# Recognition of Sugar Fermentation Stimulation Protein B by a Nanobody

The target is sugar fermentation stimulation protein B from Escherichia coli O6:H1.

Target sequence: MESNFIDWHPADIIAGLRKKGTSMAAESRRNGLSSSTLANALSRPWPKGEMIIAKALGTDPWVIWPSRYHDPQTHEFIDRTQLMRSYTKPKK

Starting nanobody, numbered sequentially along the chain: EVQLVESGGGLVQPGRSLTLSCAASGFTVSSNPMGWYRQAPGKQRELVAAIVGDLTLYADSVKGRFTISRDNAKNSIYLQMNSLRPEDTALYYCAAVLRRTRRQYWGQGTQVTVSS

The two are predicted to dock like this:
């Protein structure tokens, strides 16, 4: 059975930013990154970059990339922004 | 209870038009991202069109031919499909991602068949 989590295509994300009057490069610079850095979120999981893009589009990262924010077996929501802020292994 | 009910599918000749409807209950369409997806036999499900606030997005294969819209009074979204081609034959699904639950919800689908 194929996954039902269908992420937006990078071309659609870029077009969405243009419709909002901005760009990947502009949003990258606005957030203190080099012009090319934010584009990395399009090719691989990166919750900080995903949040920047989603905010610019007026939505949440799990709308754009549901496959990155849901367990593929249980379909339960995974807040990957919490996982990036927290270590993946327990301490103390 | 969250429900999405698609309607408006059918058999049509190439070049004709269809309008799909998706009636939502259990949430408001104005407050939650929604979209249309399709799955042709033997292919993966793909995004056709999405509506997120005032932003509309389309797959390249349907751009200029399909239009997504929202009617808040009827709590529904629509897909106007013009200049239909045999390649548009698929099961069409309505989907939503609810802000409160963060979950993705799907309808049962409505079949569109484009054949001479």
């Amino acid at each position: 059975m194929e996954s039902n989590f269908i992420d937006w295509h990078p071309a659609d994300i870029i077009a969405g930013l243009r419709k909002k009057g901005t760009s990947m490069a502009a949003e990258s610079r606005r957030n203190g990154l080099s012009s090319s850095t934010l584009a990395n979120a399009l090719s691989r999981p990166w919750p900080k970059g995903e949040m920047i893009i989603a905010k610019a589009l007026g939505t949440d990262p799990w709308v754009i990339w549901p496959s990155r924010y849901h367990d593929p077996q249980t379909h339960e929501f995974i807040d990957r922004t919490q996982l990036m802020r927290s270590y993946t292994k327990p301490k103390k | 209870e969250v429900q999405l009910v698609e309607s408006g599918g059918g058999l049509v000749q190439p070049g004709r038009s269809l309008t799909l409807s998706c009636a939502a209950s259990g949430f408001t369409v104005s407050s939650n991202p929604m979209g249309w997806y399709r799955q042709a036999p033997g292919k993966q499900r793909e995004l056709v069109a999405a509506i997120v606030g005032d932003l509309t997005l389309y797959a390249d294969s349907v751009k200029g031919r399909f239009t997504i819209s929202r009617d808040n009074a009827k709590n529904s979204i629509y897909l106007q499909m013009n200049s239909l081609r045999p390649e548009d034959t698929a099961l069409y699904y309505c989907a939503a991602v609810l802000r409160r639950t963060r979950r993705q919800y799907w309808g049962q689908g409505t079949q569109v068949t484009v054949s001479s």

All structures and binding effects described here are predicted by computation, and none has been measured.

## Candidate 1: p.Gly53Asn, p.Leu57Ile and p.Arg103Leu

In predicted binding, p.Gly53Asn and p.Leu57Ile in CDR2, together with p.Arg103Leu in CDR3, make the binder superior to the starting design, the first incumbent.

Where glycine has no stable contact, Asn53 hydrogen-bonds to the backbone of target Gly58. Ile57 keeps leucine's contact with target Trp8 and adds target Asp12, while binder Ala50 also settles against Trp8. Leu103, like the arginine before it, only grazes the target. The CDR2 changes offer the likelier explanation, but no edit is tested alone. All three are carried forward.

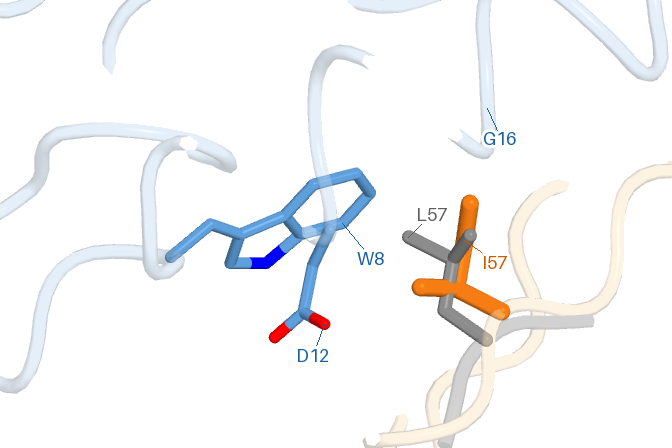
The p.Leu57Ile edit, with the old side chain in gray, the new one in orange, and target Trp8, Asp12 and Gly16 in blue. Here and below, any dashes link polar atoms that lie close in one sampled model; the description keeps to bonds found in a majority of the models.

## Candidate 2: p.Asn53Leu

With p.Asn53Leu in CDR2, the modelled interface is likely worse than the incumbent's.

Leucine is close to asparagine in size but has no amide to bond with the backbone of target Gly58, which it merely brushes. Neighboring contacts go too: binder Ala50, Val52 and Leu55 lose their packing against target Trp8, Thr59 and Leu57, respectively. A polar residue here may help seat the whole loop. Asn53 stays.

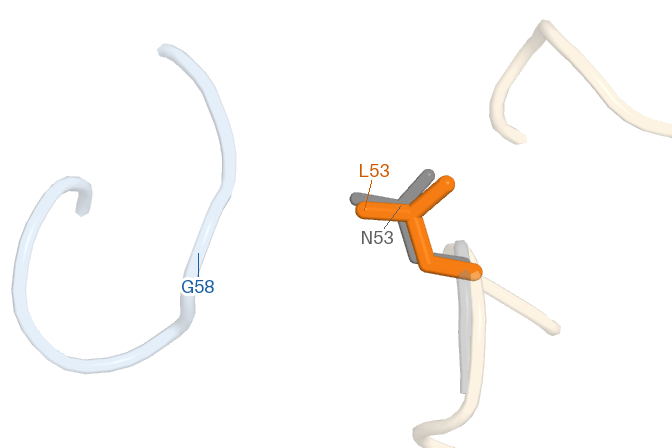
The p.Asn53Leu edit beside target Gly58.

## Candidate 3: p.Arg102Met

Binding to the target under p.Arg102Met, in CDR3, is predicted to be severely impaired.

The incumbent's Arg102 lies against target Trp62 and Phe77, forms a salt bridge with target Asp79, and makes a backbone hydrogen bond to target His70. Methionine offers a long, flexible chain without the charge, and the variant cannot be placed reliably on the target. This pocket of aromatic rings and a carboxylate plausibly favors arginine's flat, positive guanidinium group. The edit is dropped.

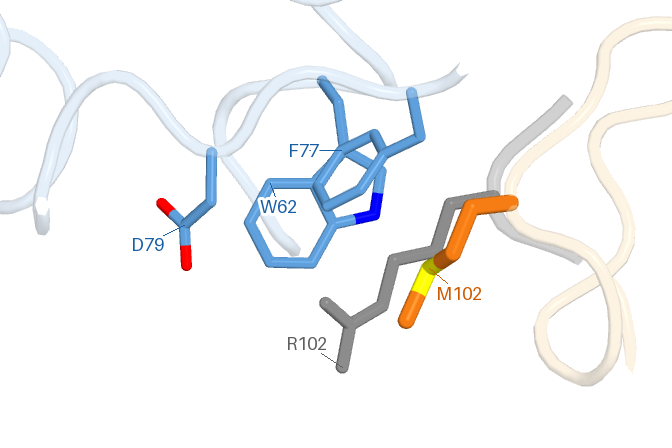
The p.Arg102Met edit with target Trp62, Phe77 and Asp79.

## Candidate 4: p.Val52His

It seems from the predictions that p.Val52His, placed in the incumbent's CDR2, is favorable to binding.

Valine simply rests against target Trp8 and Thr59. Histidine keeps the Thr59 packing and adds hydrogen bonds to that residue and to the backbone of target Gly58. Its ring can both donate and accept hydrogen bonds, which probably suits this polar stretch of loop.

The surrounding contacts shift. Binder Leu55 leaves target Lys19 and gains Trp8 and Thr59, binder Asn53 gives up its bond to Gly58, and binder Ile57 loses target Asp12. This candidate becomes the incumbent.

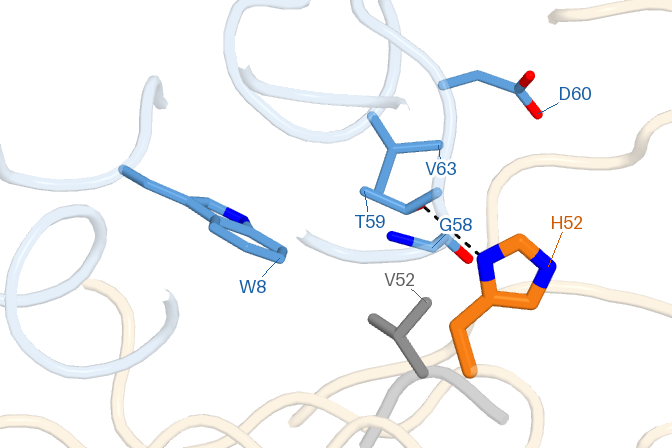
The p.Val52His edit among target Trp8, Gly58, Thr59, Asp60 and Val63.

## Candidate 5: p.Ser31Arg

Of the incumbent and the p.Ser31Arg variant, neither is predicted to be the clearly better binder.

This CDR1 position makes no lasting contact with the target as serine or as arginine. Elsewhere the binder gains packing against target Glu2, Asp12 and Phe77, but its His52 loses the bond to target Gly58 and its Trp106 loses contact with target Ile6. These shifts appear to have little net effect, and Ser31 is retained.

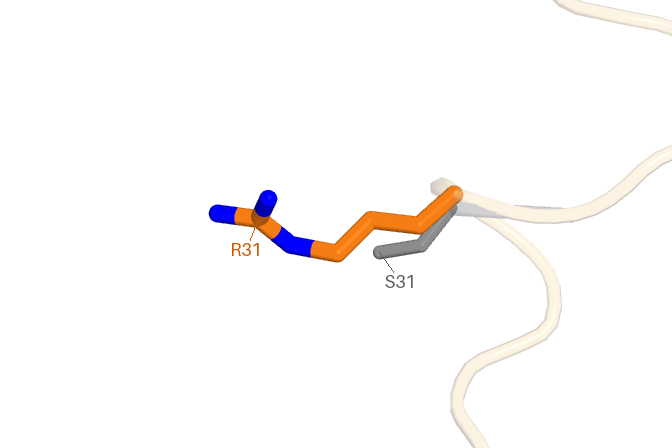
The p.Ser31Arg edit, with no target residue near enough to be drawn.

## Candidate 6: p.Asn53Ile

The CDR2 edit p.Asn53Ile is expected to weaken the complex greatly.

In the incumbent, Asn53 now only skims target Gly58, yet the isoleucine variant has no dependable binding geometry. Direct contacts do not explain so large an effect. Since leucine also fares poorly here, the loop may need a polar residue, or a backbone shape that asparagine adopts more readily than either hydrophobic residue. The incumbent stands.

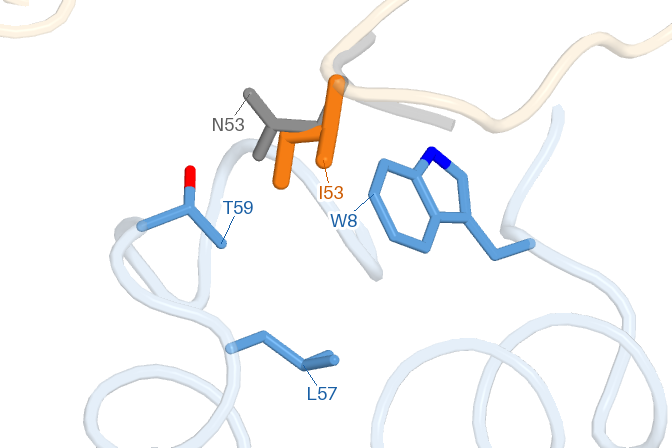
The p.Asn53Ile edit with target Trp8, Leu57 and Thr59, the old binder laid onto the new pose.

## Candidate 7: p.Arg102Pro

In terms of modelled binding, p.Arg102Pro presumably makes the binder inferior to the incumbent.

Proline keeps the backbone hydrogen bond to target His70 and leans on target Glu76, but gives up arginine's contacts with Trp62, Phe77 and Asp79. Binder Val97 also leaves target Val63, and binder His52 loses its bond to target Gly58. New contacts, including a salt bridge from binder Arg45 to target Glu2 and a backbone hydrogen bond from binder Arg99 to target Trp62, apparently fail to compensate. Arg102 stays.

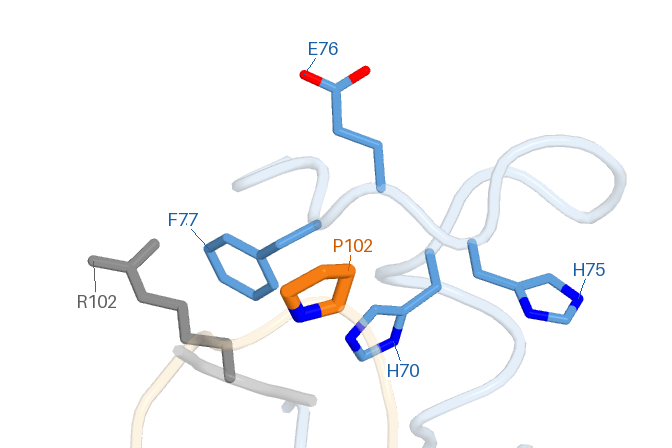
The p.Arg102Pro edit with target His70, His75, Glu76 and Phe77, the old binder laid onto the new pose.

## Candidate 8: p.Asp54Leu, p.Leu55Phe and p.Tyr58Lys

With p.Asp54Leu, p.Leu55Phe and p.Tyr58Lys together in CDR2, the computed interface is likely far worse than the incumbent's.

In the incumbent, Asp54 pairs with target Lys20, Leu55 nestles among target Trp8, Lys20, Leu57 and Thr59, and Tyr58 lightly touches target Asp12 and Lys19. The variant yields no trustworthy pose. Removing the salt bridge, crowding the leucine site with a ring, or adding positive charge near the target's lysines could each contribute. None of the edits is kept.

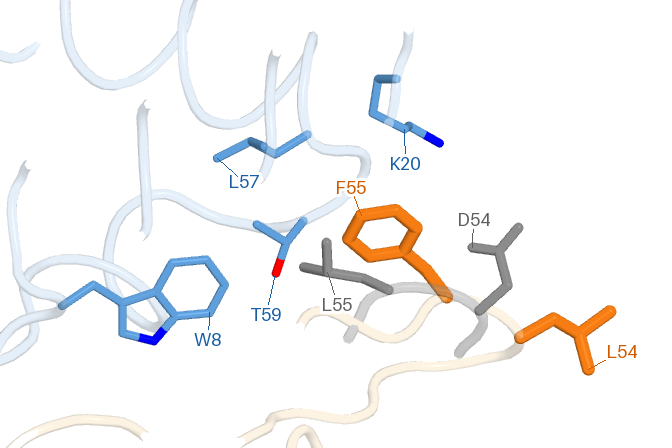
The p.Leu55Phe and p.Asp54Leu edits with target Trp8, Lys20, Leu57 and Thr59.

## Candidate 9: p.His52Ser, p.Leu98Ile and p.Arg102Pro

Under p.His52Ser in CDR2, with p.Leu98Ile and p.Arg102Pro in CDR3, predicted binding is greatly impaired.

No convincing complex emerges. Serine may be too short to reproduce histidine's contacts with target Gly58 and Thr59, and proline cannot form the salt bridge to target Asp79. Binder Leu98 has no steady contact to lose. Disturbing both loops at once may explain the size of the decline, though the shares cannot be separated. The incumbent is unchanged.

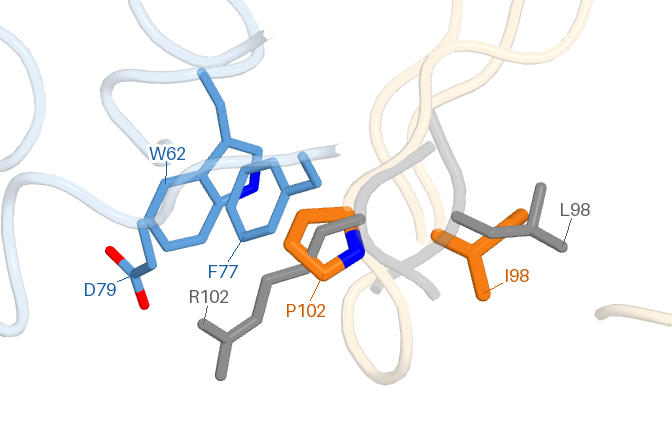
The p.Arg102Pro and p.Leu98Ile edits with target Trp62, Phe77 and Asp79.

## Candidate 10: p.Leu103Glu

Placed in the incumbent's CDR3, p.Leu103Glu seems highly unfavorable to predicted binding.

Binder Leu103 rests against target Glu76, whereas the glutamate variant finds no well-defined position on the target. Charge repulsion is a reasonable inference, since the edit would bring a carboxylate to a target loop that already carries Glu76 and Asp79. Leucine is retained.

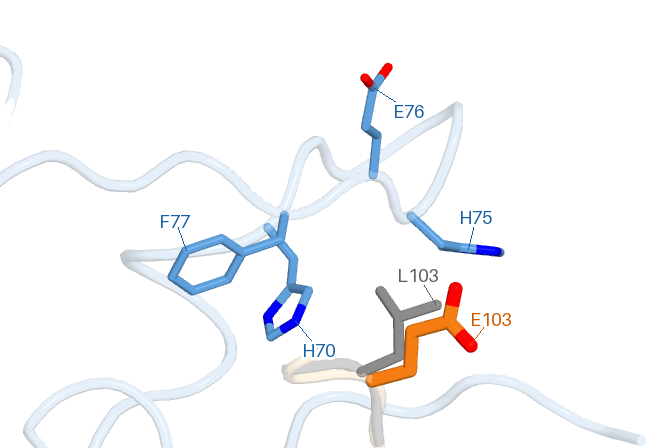
The p.Leu103Glu edit with target His70, His75, Glu76 and Phe77.

## Candidate 11: p.Ser31Arg, p.Arg100Lys and p.Arg102Pro

Between the incumbent and the variant carrying p.Ser31Arg, p.Arg100Lys and p.Arg102Pro, the better predicted binder is the incumbent, by a wide margin.

Binder positions 31 in CDR1 and 100 in CDR3 make no persistent target contact before or after. Here Pro102 preserves the packing against target Trp62 and Phe77 and the backbone bond to target His70, but lacks the salt bridge to target Asp79. That loss may matter, although the contacts do not explain why the decline exceeds that with proline alone. All three edits are discarded.

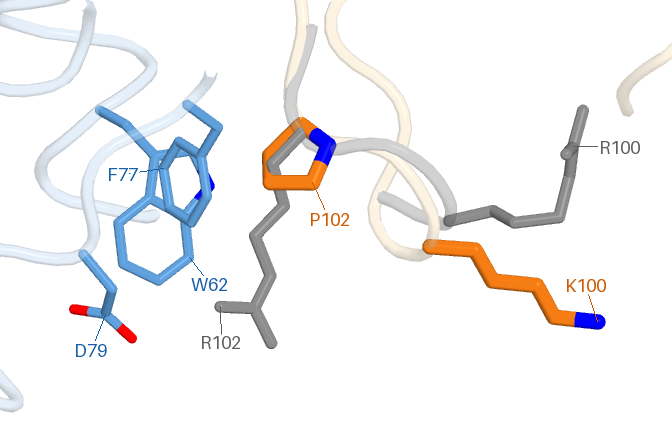
The p.Arg102Pro and p.Arg100Lys edits with target Trp62, Phe77 and Asp79.

## Candidate 12: p.His52Ser, p.Ile57Leu and p.Leu103Glu

Together, p.His52Ser, p.Ile57Leu and p.Leu103Glu are expected to weaken the complex sharply.

The edits replace the CDR2 residues that meet target Gly58, Thr59 and Trp8, and the CDR3 residue that meets target Glu76. The resulting pose is too uncertain for new contacts to be read. Because Glu103 alone produces a large decline, this candidate says little about the other two edits. The incumbent remains.

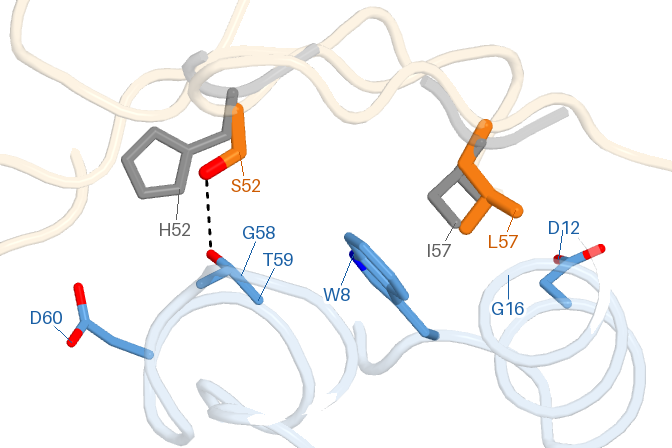
The p.Ile57Leu and p.His52Ser edits with target Trp8, Asp12, Gly16, Gly58, Thr59 and Asp60.

## Candidate 13: p.Gln104Val

In terms of computed binding, p.Gln104Val in CDR3 presumably makes the binder superior to the incumbent.

Glutamine makes only glancing contact with target Asn4, Phe5 and Pro66. Valine packs against the ring of Phe5, with no other contact gained or lost. A compact hydrocarbon side chain probably covers this aromatic surface better than a flexible amide, and has less freedom to lose on binding. This candidate becomes the incumbent.

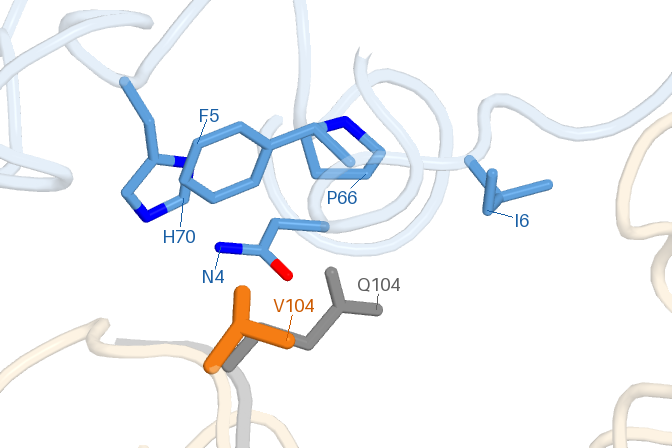
The p.Gln104Val edit with target Asn4, Phe5, Ile6, Pro66 and His70.

## Candidate 14: p.Ser31Arg

With p.Ser31Arg, now alongside Val104, the predicted interface is likely about equal to the incumbent's.

Again neither side chain at this CDR1 position engages the target steadily. A salt bridge appears between binder framework Arg45 and target Glu2 without evident benefit, a reminder that an added contact need not improve a design. Ser31 stays.

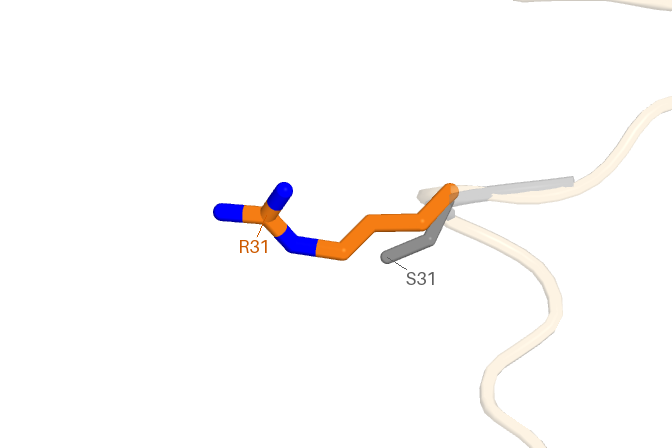
The p.Ser31Arg edit, with no target residue within drawing distance.

## Candidate 15: p.Val104Thr

Binding under p.Val104Thr, in CDR3, is predicted to be heavily impaired.

Threonine has nearly the shape of valine, with a hydroxyl in place of one methyl group, yet it loses the packing against target Phe5. Binder Trp106 also loses its hydrogen bond to the backbone of target Asn4. New contacts from binder Arg45 to target Asn4, and from binder Leu103 to target Glu76 and Phe77, do not make up the difference. Taken with glutamine, this suggests that the site needs nonpolar character as well as fit. Val104 is kept.

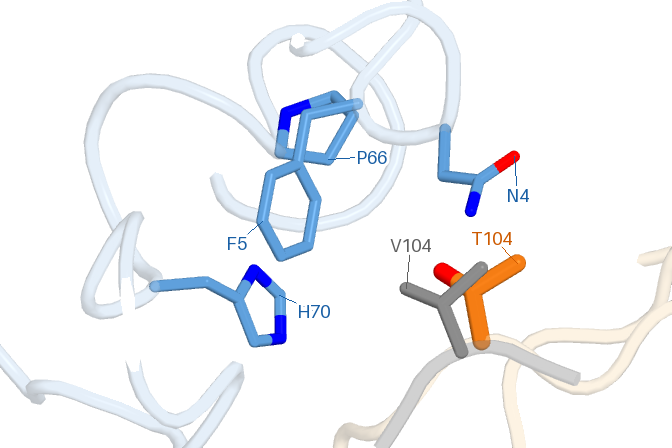
The p.Val104Thr edit with target Asn4, Phe5, Pro66 and His70.

## Candidate 16: p.Arg102Ala

It seems that p.Arg102Ala, placed in the incumbent, is very unfavorable to modelled binding.

Alanine's methyl group is unlikely to span target Trp62 and Phe77 and cannot pair with target Asp79, and the variant has no reliable pose. Since the longer methionine also fares badly, length alone appears insufficient at this CDR3 position. Arginine is retained.

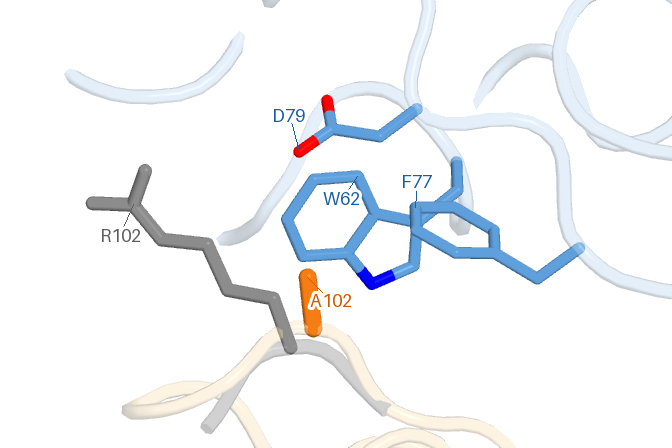
The p.Arg102Ala edit with target Trp62, Phe77 and Asp79, the old binder laid onto the new pose.

## Candidate 17: p.His52Val, p.Ile57Leu and p.Arg102Ile

Of the incumbent and the variant with p.His52Val, p.Ile57Leu and p.Arg102Ile, the incumbent is predicted to bind far better.

The CDR2 edits restore starting residues, giving up the histidine that hydrogen-bonds to target Thr59 and changing the side chain against target Trp8. In CDR3, isoleucine removes the charge that pairs with target Asp79. No credible pose results. The outcome agrees with the other replacements of Arg102 but cannot be assigned to that edit alone. None is adopted.

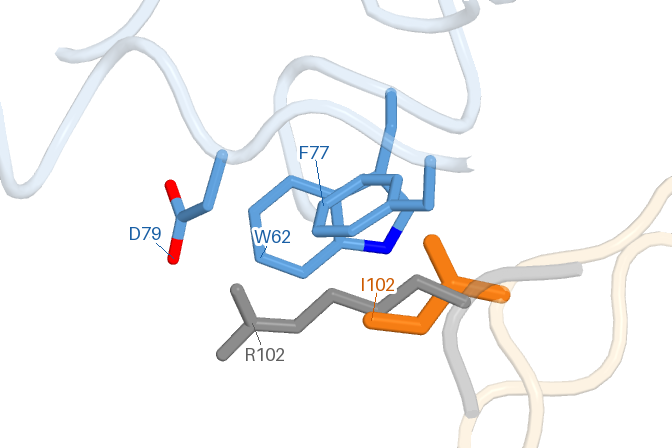
The p.Arg102Ile edit with target Trp62, Phe77 and Asp79.

## The resulting design and what the target favors

The best design overall is candidate 13, which carries p.Val52His, p.Gly53Asn, p.Leu57Ile, p.Arg103Leu and p.Gln104Val. It is predicted to bind far better than the starting nanobody, and its interface is modelled with confidence.

Final sequence: EVQLVESGGGLVQPGRSLTLSCAASGFTVSSNPMGWYRQAPGKQRELVAAIHNDLTIYADSVKGRFTISRDNAKNSIYLQMNSLRPEDTALYYCAAVLRRTRLVYWGQGTQVTVSS

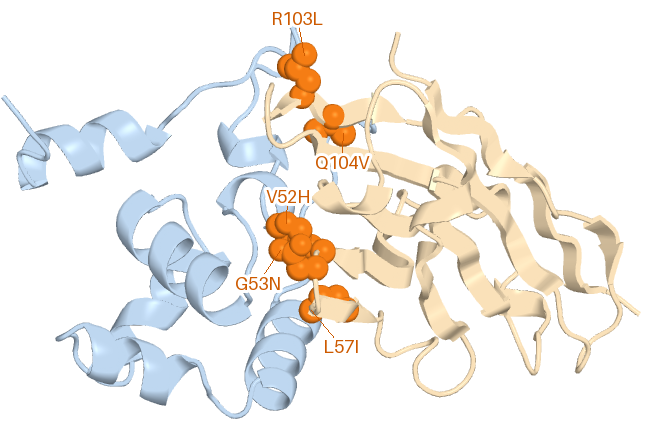
The whole final complex, with the target in pale blue, the binder in pale orange, and side chains that differ from the start as orange spheres.

In CDR3, the predictions favor arginine at position 102, where it combines packing against target Trp62 and Phe77 with a salt bridge to target Asp79. They also favor a compact nonpolar residue, valine, at 104 against target Phe5, and leucine over glutamate at 103.

In CDR2, they favor histidine at 52, hydrogen-bonded to target Thr59, and asparagine over bulky hydrophobic residues at 53. Binder Leu47, Ala50, Leu55 and Ile57 give target Trp8 an aliphatic setting, while binder Asp54 and Thr56 supply polar partners for target Lys20 and Lys19. Binder Pro33 and Val97 cover target Val63, and framework Tyr37, Arg45 and Trp106 meet target Ile6. These supporting positions are not tested individually.

The predictions argue against replacing Arg102, and against placing an acid at 103, a polar side chain at 104, or leucine or isoleucine at 53. Arginine at position 31, which makes no steady target contact, offers no predicted advantage.